The target is the sulfurtransferase TusA from Hyphomicrobiales.

Target sequence: MIFGVSSTSLDLRGLNCPLPVLRTRKMLRRLAHGCRLIVECTDPLAVIDIPHLLRETGDTLEHQEASNGLFIFHIKRGKG

Starting nanobody, numbered sequentially along the chain: EVQLVESGGGLVQAGGSLRLSCVASGIIPDDAILAWYRQPPGNERDWVATIHETRTGYADSVKGRFTVSRDNAKNTLYLQMNSLEPEDTATYYCWDFGNKIWGQGTLVTVSS

Here is the predicted structure of the unmutated complex.
């Protein structure tokens, strides 16, 4: 599984609320359970909205990074 | 024009608690995006927590230990810090994303 094509990147830099949540939700719906999604955001609200979305969808935020106005979310697609 | 003043820092033993305050000289709108950052000695400022209205977000290193809140009537942003660790030693700054203004900082030192 680790060596499969189970990781996808989603570049949302420059997009503001509500687009980061809408685009992340859309991409998560297309991913198989257990796949990972890496989301890049510059919206200051992403650190609130993305974790909230993931609680609603049942997906896991494995960790997040914050540096120089960039927020990166490492998400694992759950059972749904 | 808007000024932010942090306070509440000090020396505390590991496992202890502190509550930081950040008072604004101007009006903080109810929909402002406000944050706490910290700068460990000799390092860059790191994001700690953000609040927008009643919703919050936290850096992984502080989740479950720190709580950000605000009191609009007092024009004040708070950071409740529990279960403090030596790695939390830093100068803590409040930040207003709208005005892009830092306070002067308040030093927190956590001893082992």
């Amino acid at each position: 599984m680790i060596f499969g094509v189970s990781s996808t990147s989603l570049d949302l830099r420059g997009l503001n609320c509500p687009l980061p949540v809408l685009r992340t939700r859309k991409m998560l719906r297309r991913l198989a359970h257990g796949c990972r999604l890496i989301v890049e955001c510059t919206d200051p609200l992403a650190v609130i909205d993305i974790p909230h979305l993931l609680r609603e969808t049942g997906d896991t935020l494995e960790h997040q990074e914050a540096s120089n106005g960039l927020f990166i979310f490492h998400i694992k697609r759950g059972k749904g | 024009e808007v000024q932010l003043v942090e306070s509440g820092g000090g020396l505390v033993q590991a496992g202890g608690s502190l509550r930081l305050s950040c008072v604004a000289s101007g009006i903080i709108p109810d929909d402002a995006i406000l944050a706490w950052y910290r700068q460990p000695p000799g390092n860059e400022r790191d994001w700690v927590a953000t609040i927008h209205e009643t919703r919050t977000g936290y850096a992984d290193s502080v989740k479950g230990r720190f709580t950000v809140s605000r009191d609009n009537a007092k024009n004040t942003l708070y950071l409740q810090m529990n279960s403090l660790e030596p790695e939390d030693t830093a100068t803590y700054y409040c930040w207003d994303f709208g005005n892009k203004i830092w306070g002067q900082g308040t030093l927190v030192t956590v001893s082992s």

All structures here are modelled, so every effect on binding is a prediction rather than a measurement.

The first variant changes the binder's His52 to Val and Thr56 to Trp, both in CDR2, and is expected to be a weaker binder. In the starting design, His52 rests against target Leu45 and Thr56 grazes target Ile48. The variant has no reliable placement on the target. Either the loss of the histidine ring or the bulk of tryptophan could be responsible, and the starting design remains the parent for further replacements.

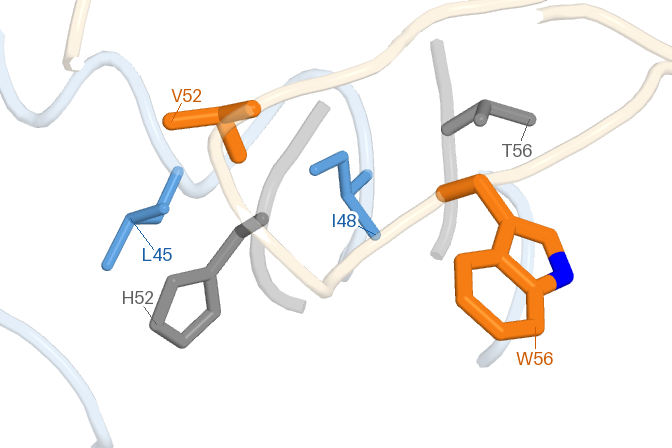
His52 to Val and Thr56 to Trp near target Leu45 and Ile48, with old side chains in gray, new ones in orange and target residues in blue. Here and below, any dashes link polar atoms that lie close in one sampled model; a bond that most other predictions lack is treated as absent in the text.

Replacing Thr50 with Ser in CDR2 and Phe97 with Tyr in CDR3 is predicted to be damaging. The parent sets Thr50 against target Val47 and Phe97 against target Pro44, whereas the variant's position is uncertain. Serine lacks a methyl group suited to the nonpolar valine, and tyrosine adds a hydroxyl to the ring. Their effects cannot be separated here, and neither is kept.

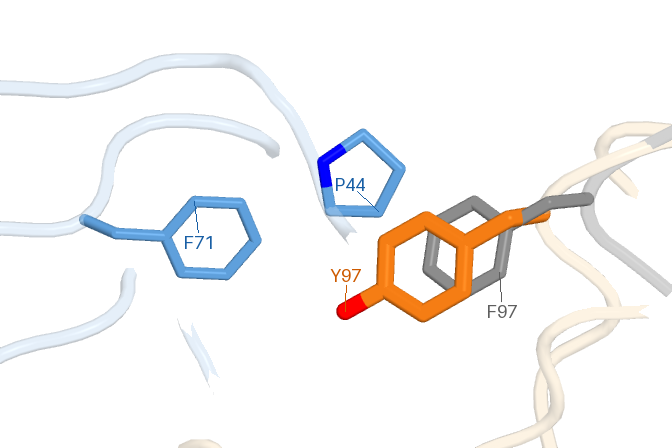
Phe97 to Tyr, with target Pro44 and Phe71.

With Arg55 to His and Tyr58 to Ser in CDR2, the modelled interaction gets weaker. The parent's Arg55 lies along target Ile48 and forms a salt bridge with target Asp49, while Tyr58 makes a backbone hydrogen bond to target Gln64. No dependable complex emerges for the variant. Histidine is shorter than arginine and mostly uncharged, and serine removes a ring that may steady the strand, but the cause is unresolved. The parent stays.

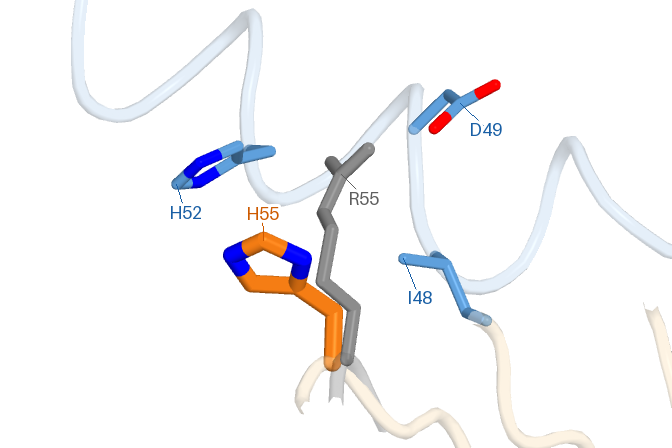
Arg55 to His, with the target's Ile48, Asp49 and His52.

Changing Ile51 to Val and Thr56 to Ser in CDR2 gives a variant that is expected to be a stronger binder. Both original residues only brush target Ile48. Afterwards, Ser56 still does so and Val51 has no consistent contact. Each replacement removes one carbon, which might ease the loop's fit, although the contacts do not explain the gain. This variant becomes the parent.

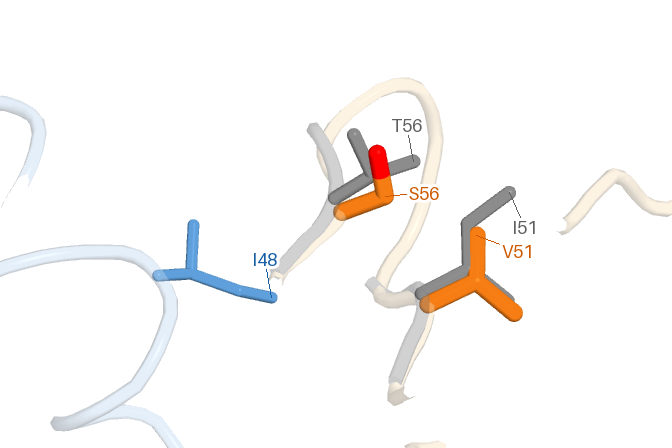
Thr56 to Ser and Ile51 to Val, with target Ile48.

Ser56 to Leu together with Tyr58 to Leu is predicted to be severely damaging. The variant cannot be placed with confidence, leaving in doubt both the light contact of Ser56 with target Ile48 and the backbone bond of Tyr58 to target Gln64. Leucine at 56 may be too bulky, as tryptophan may have been, but the missing ring at 58 is also a possible cause. Both replacements are dropped.

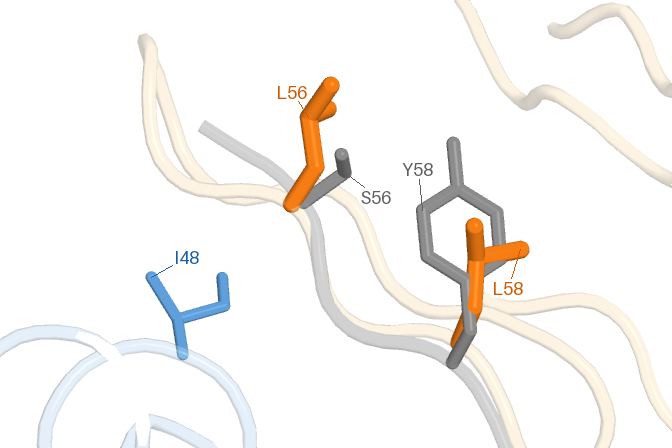
Tyr58 to Leu and Ser56 to Leu, laid onto the parent's pose near target Ile48.

Changing Val51 to Ile on its own is predicted to be tolerated, with essentially no change. Neither side chain makes steady contact with the target. Since this reverses half of the earlier paired replacement at no evident cost, Ser56 is the likely source of that gain. The parent retains Val51.

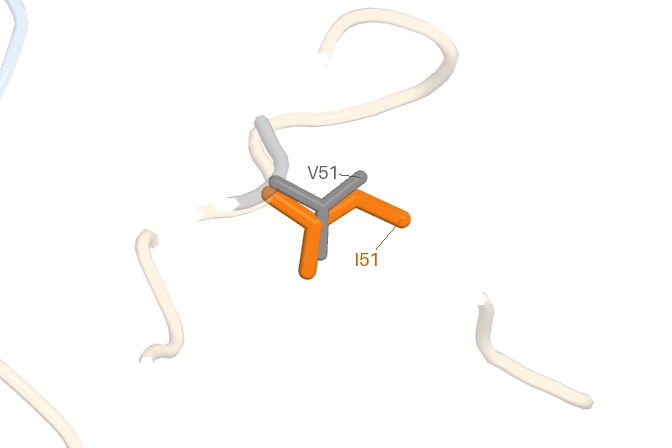
Val51 to Ile, with no target residue close enough to be drawn.

When Arg55 is changed to Gly, the modelled interaction gets stronger. The binder gives up its salt bridge with target Asp49, and its packing against target Ile48 shrinks to a faint touch, so the contacts alone would suggest a loss. An exposed salt bridge often contributes little, however, because water competes for both charges. Glycine may let the CDR2 turn adopt a more suitable shape or sit closer to the target helix. Gly55 is carried into the new parent.

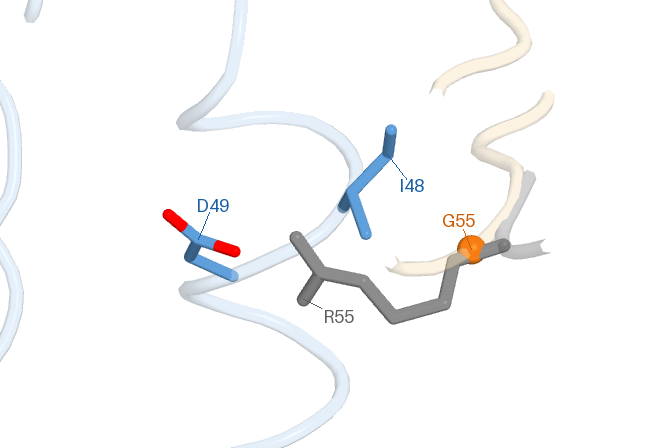
Arg55 to Gly, with target Ile48 and Asp49.

The variant carrying Gly55 to Ile is expected to be a much weaker binder. Glycine only skims target Ile48, and a hydrophobic side chain could in principle extend that contact, yet the model finds no convincing pose. Isoleucine branches next to the backbone and restricts its angles, which may suit this turn poorly. Gly55 stays.

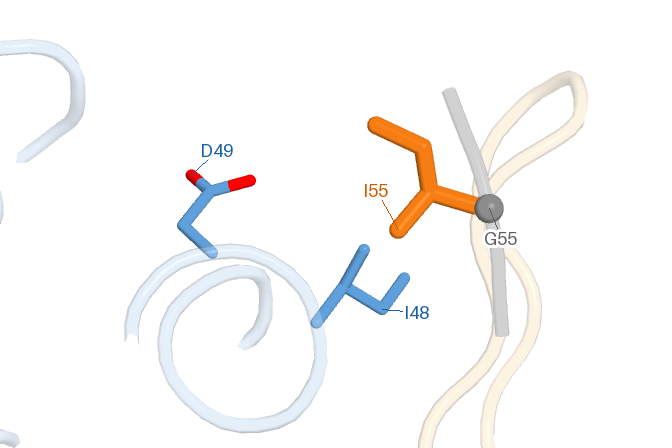
Gly55 to Ile, laid onto the parent's pose beside target Ile48 and Asp49.

Val51 to Asp leaves the modelled interaction about as strong as before. In the current parent, Val51 makes marginal contact with target Ile48, and aspartate makes none that persists. Acceptance of even a charge suggests that this position contributes little to recognition, although it says little about the nanobody's folding stability. The parent is unchanged.

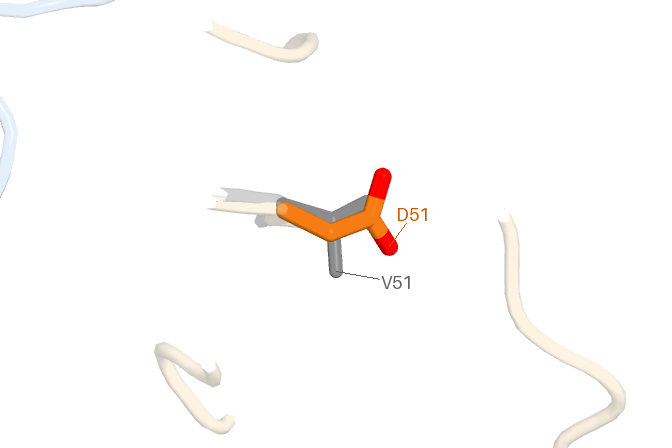
Val51 to Asp, with no target residue near enough to appear.

Combining His52 to Phe with Thr54 to Val is predicted to be highly damaging. The parent's His52 packs against target Leu45, and its Thr54 sits at the fringe of target Ile48 and Asp49. The variant has no well-defined pose. Both replacements roughly preserve shape while removing polar atoms, so hydrogen bonding within the loop or to water may matter here. Neither is retained.

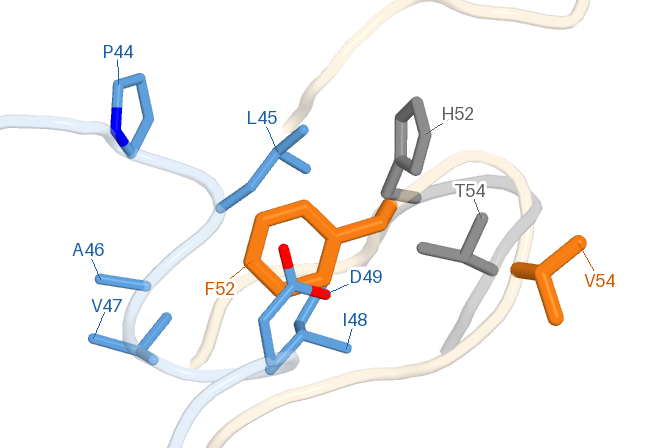
His52 to Phe and Thr54 to Val, laid onto the parent's pose beside target residues Pro44 through Asp49.

With Ile33 to Phe in CDR1 and Phe97 to Leu in CDR3, the modelled interaction becomes far weaker. In the parent, Ile33 covers target Pro44 and Leu45, and Phe97 meets the same proline. The variant's placement is unreliable. Both new residues are hydrophobic, so shape is the likelier problem: a ring at 33 may crowd the site, while leucine at 97 offers proline no flat aromatic face. The parent is kept.

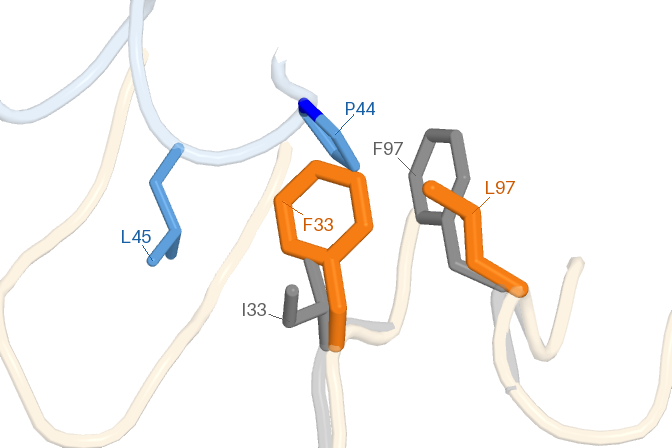
Ile33 to Phe and Phe97 to Leu, laid onto the parent's pose at target Pro44 and Leu45.

A variant with His52 to Asn and Phe97 to Trp is expected to bind much more weakly. It alters the binder residues that rest on target Leu45 and Pro44, respectively, and yields no trustworthy complex. Asparagine keeps some of histidine's polarity but not its ring, and tryptophan may be too large for the space beside the proline. Either could account for the result, and both are discarded.

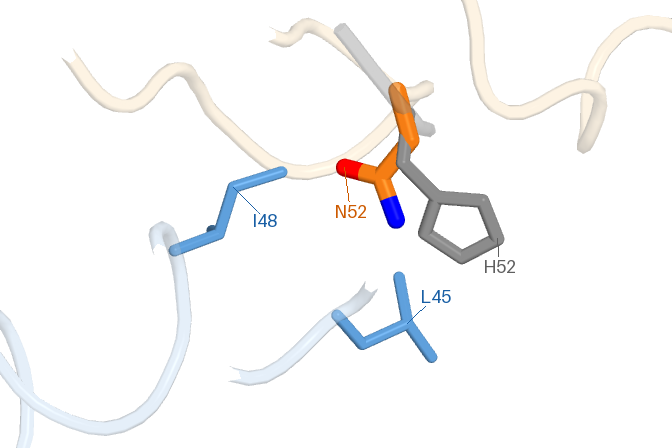
His52 to Asn, with target Leu45 and Ile48.

Val51 to Ile combined with Phe97 to Tyr is predicted to be advantageous. Residue 51 grazes target Ile48 before and after, and Tyr97 packs against target Pro44 as phenylalanine did. Because Ile51 made no difference in an earlier parent, tyrosine is the more probable contributor. Its electron-rich ring suits proline, though no new contact explains the gain. The earlier loss with Tyr97 may therefore reflect the accompanying Ser50 or the different CDR2 sequence. Both replacements pass into the new parent.

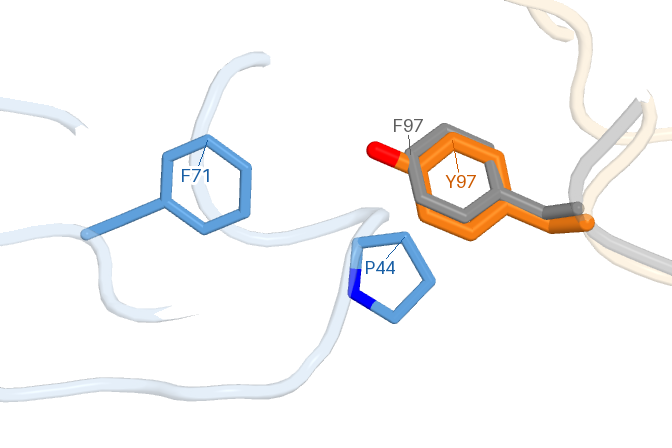
Phe97 to Tyr, shown with target Pro44 and Phe71.

Changing Thr50 to Tyr and His52 to Lys makes the modelled interaction much weaker. The parent's threonine and histidine lie against target Val47 and Leu45, while the variant settles into no clear arrangement. Tyrosine may overfill the space at the valine, and lysine would bring a flexible, charged chain to a nonpolar surface. The parent stands.

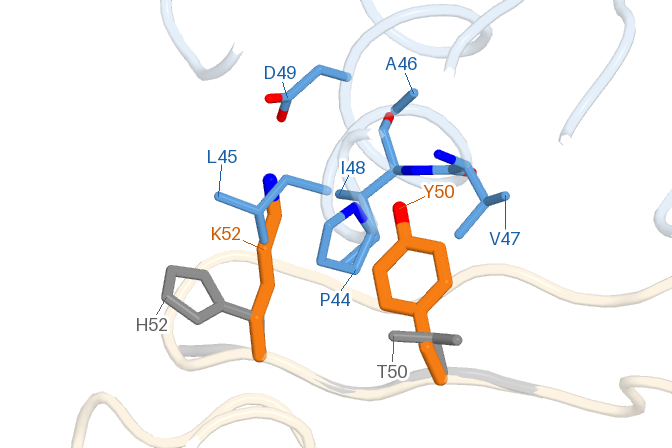
Thr50 to Tyr and His52 to Lys, laid onto the parent's pose along target residues Pro44 through Asp49.

Ser56 to Asp with Gly57 to Ala is expected to give a far weaker binder. Asp56 brushes target Ile48 as serine did, and Ala57 packs against target Val47 and Ile48, which glycine only just reaches. Elsewhere, however, the binder's framework residue Asp60 loses its packing against target His63. The added methyl may act as a wedge that shifts the binder, or the new charge may be unfavorable near the target's acidic Asp49. The variant is set aside despite its closer local contact.

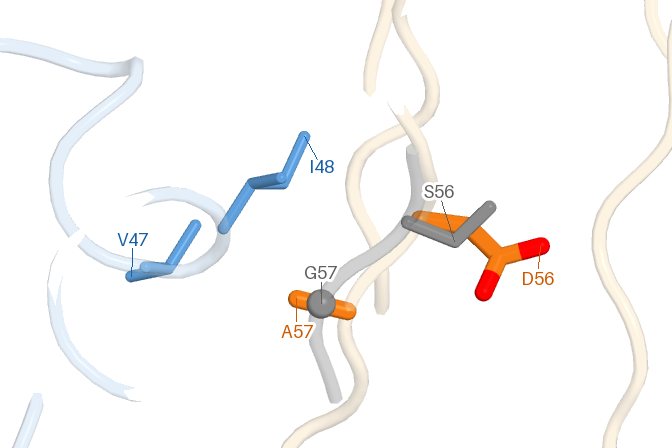
Gly57 to Ala and Ser56 to Asp, with target Val47 and Ile48.

The pairing of His52 to Ala and Gly55 to Arg is predicted to be very damaging. Alanine removes the ring that meets target Leu45, and arginine replaces the glycine next to target Ile48. The pose is too uncertain to tell whether the salt bridge to target Asp49 returns. Earlier designs docked with Arg55, which casts suspicion on the loss of His52, although arginine probably adds a cost of its own. Neither replacement is adopted.

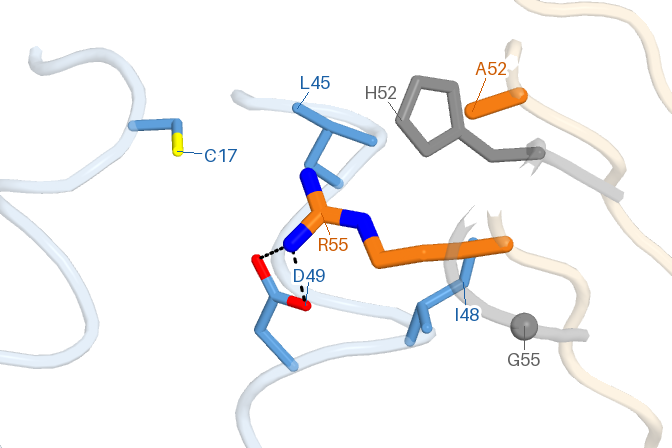
Gly55 to Arg and His52 to Ala, with target Cys17, Leu45, Ile48 and Asp49.

With His52 to Leu and Ala59 to Tyr, the variant is expected to be a considerably weaker binder. The parent's His52 contacts target Leu45 and its Ala59 lightly touches target Gln64, but the variant has no credible docking. Leucine matches the target's nonpolar chemistry without reproducing histidine's flat shape. Tyrosine could also disturb the neighboring Tyr58 and Asp60, which both hydrogen-bond to that glutamine. The parent is retained.

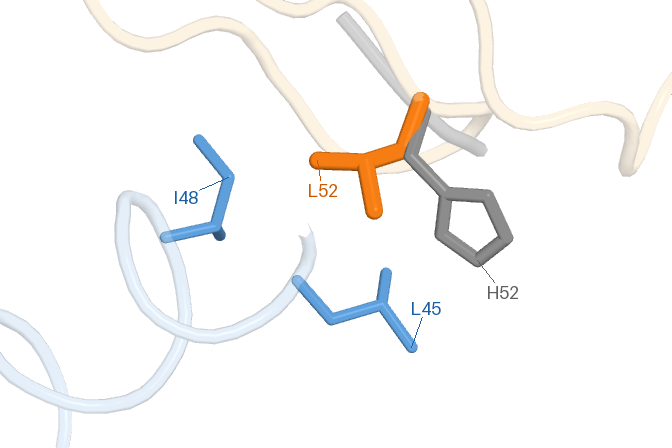
His52 to Leu, with target Leu45 and Ile48.

Under Thr54 to Ser and Gly55 to Asp, the modelled interaction weakens sharply. Residue 54 loses its slight contacts with target Ile48 and Asp49, while Asp55 packs against Ile48 more fully than glycine does. That packing puts a carboxylate against a hydrophobic side chain and near the like charge of Asp49, which plausibly outweighs the added contact. Ser54 may share responsibility, and both are dropped.

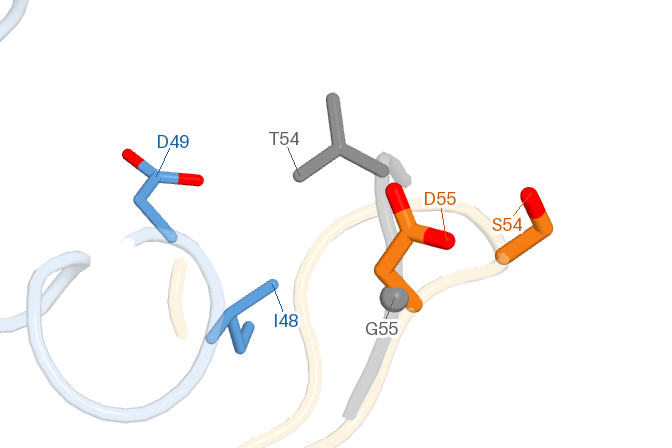
Gly55 to Asp and Thr54 to Ser, with target Ile48 and Asp49.

The single replacement Gly55 to Asn is predicted to be strongly damaging. Glycine's light touch on target Ile48 gives way to an ill-defined pose. Asparagine is neutral and usually fits turns well, so neither charge nor backbone restriction fully explains the behavior of position 55. Room for a side chain may simply be scarce, with the long, flexible arginine partly offsetting that cost through its salt bridge. Gly55 is kept.

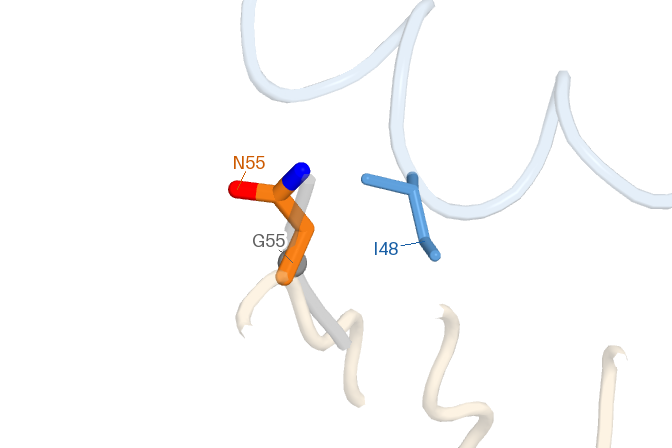
Gly55 to Asn, laid onto the parent's pose next to target Ile48.

The best design overall is thus the parent established by Val51 to Ile and Phe97 to Tyr. With position 51 restored, it differs from the start by Arg55 to Gly, Thr56 to Ser and Phe97 to Tyr. It is expected to be a much stronger binder than the starting nanobody, although its modelled interface carries only moderate confidence.

Final sequence: EVQLVESGGGLVQAGGSLRLSCVASGIIPDDAILAWYRQPPGNERDWVATIHETGSGYADSVKGRFTVSRDNAKNTLYLQMNSLEPEDTATYYCWDYGNKIWGQGTLVTVSS

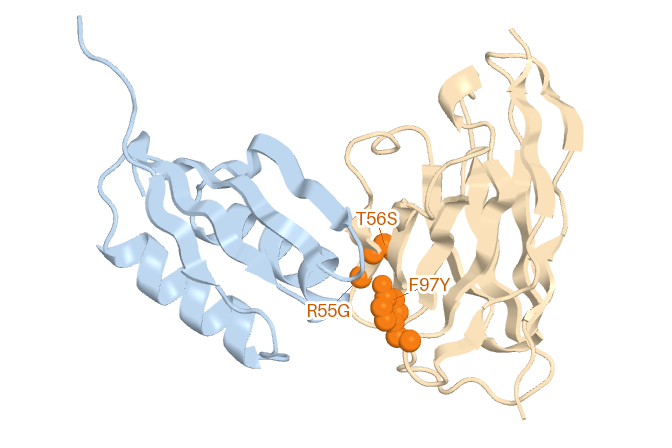
The whole final complex, with the target in pale blue, the binder in pale orange and side chains that differ from the start as orange spheres.

The predictions favor a binder that closely fits the target's nonpolar helical patch at Pro44, Leu45 and Val47. The binder covers it with Ile33 on Pro44 and Leu45, a single aromatic ring at 97, preferably tyrosine, on Pro44, His52 on Leu45, and the compact Thr50 on Val47. Every variant that replaces His52 is predicted to be weaker, though each also carries another replacement. Framework Trp47, never varied, spans target Val47, Ala66 and Phe71. Along the adjoining target strand, Tyr58 and Asp60 make hydrogen bonds involving backbone atoms with Gln64, and Asp60 also rests against His63.

Beside target Ile48, the predictions favor very small binder residues: glycine at 55, serine at 56 and, less certainly, glycine at 57. Position 51 is permissive, and a salt bridge to target Asp49 is dispensable. They argue against adding bulk or negative charge at positions 55 to 57, and against assuming that a more hydrophobic side chain or an extra contact will improve the fit.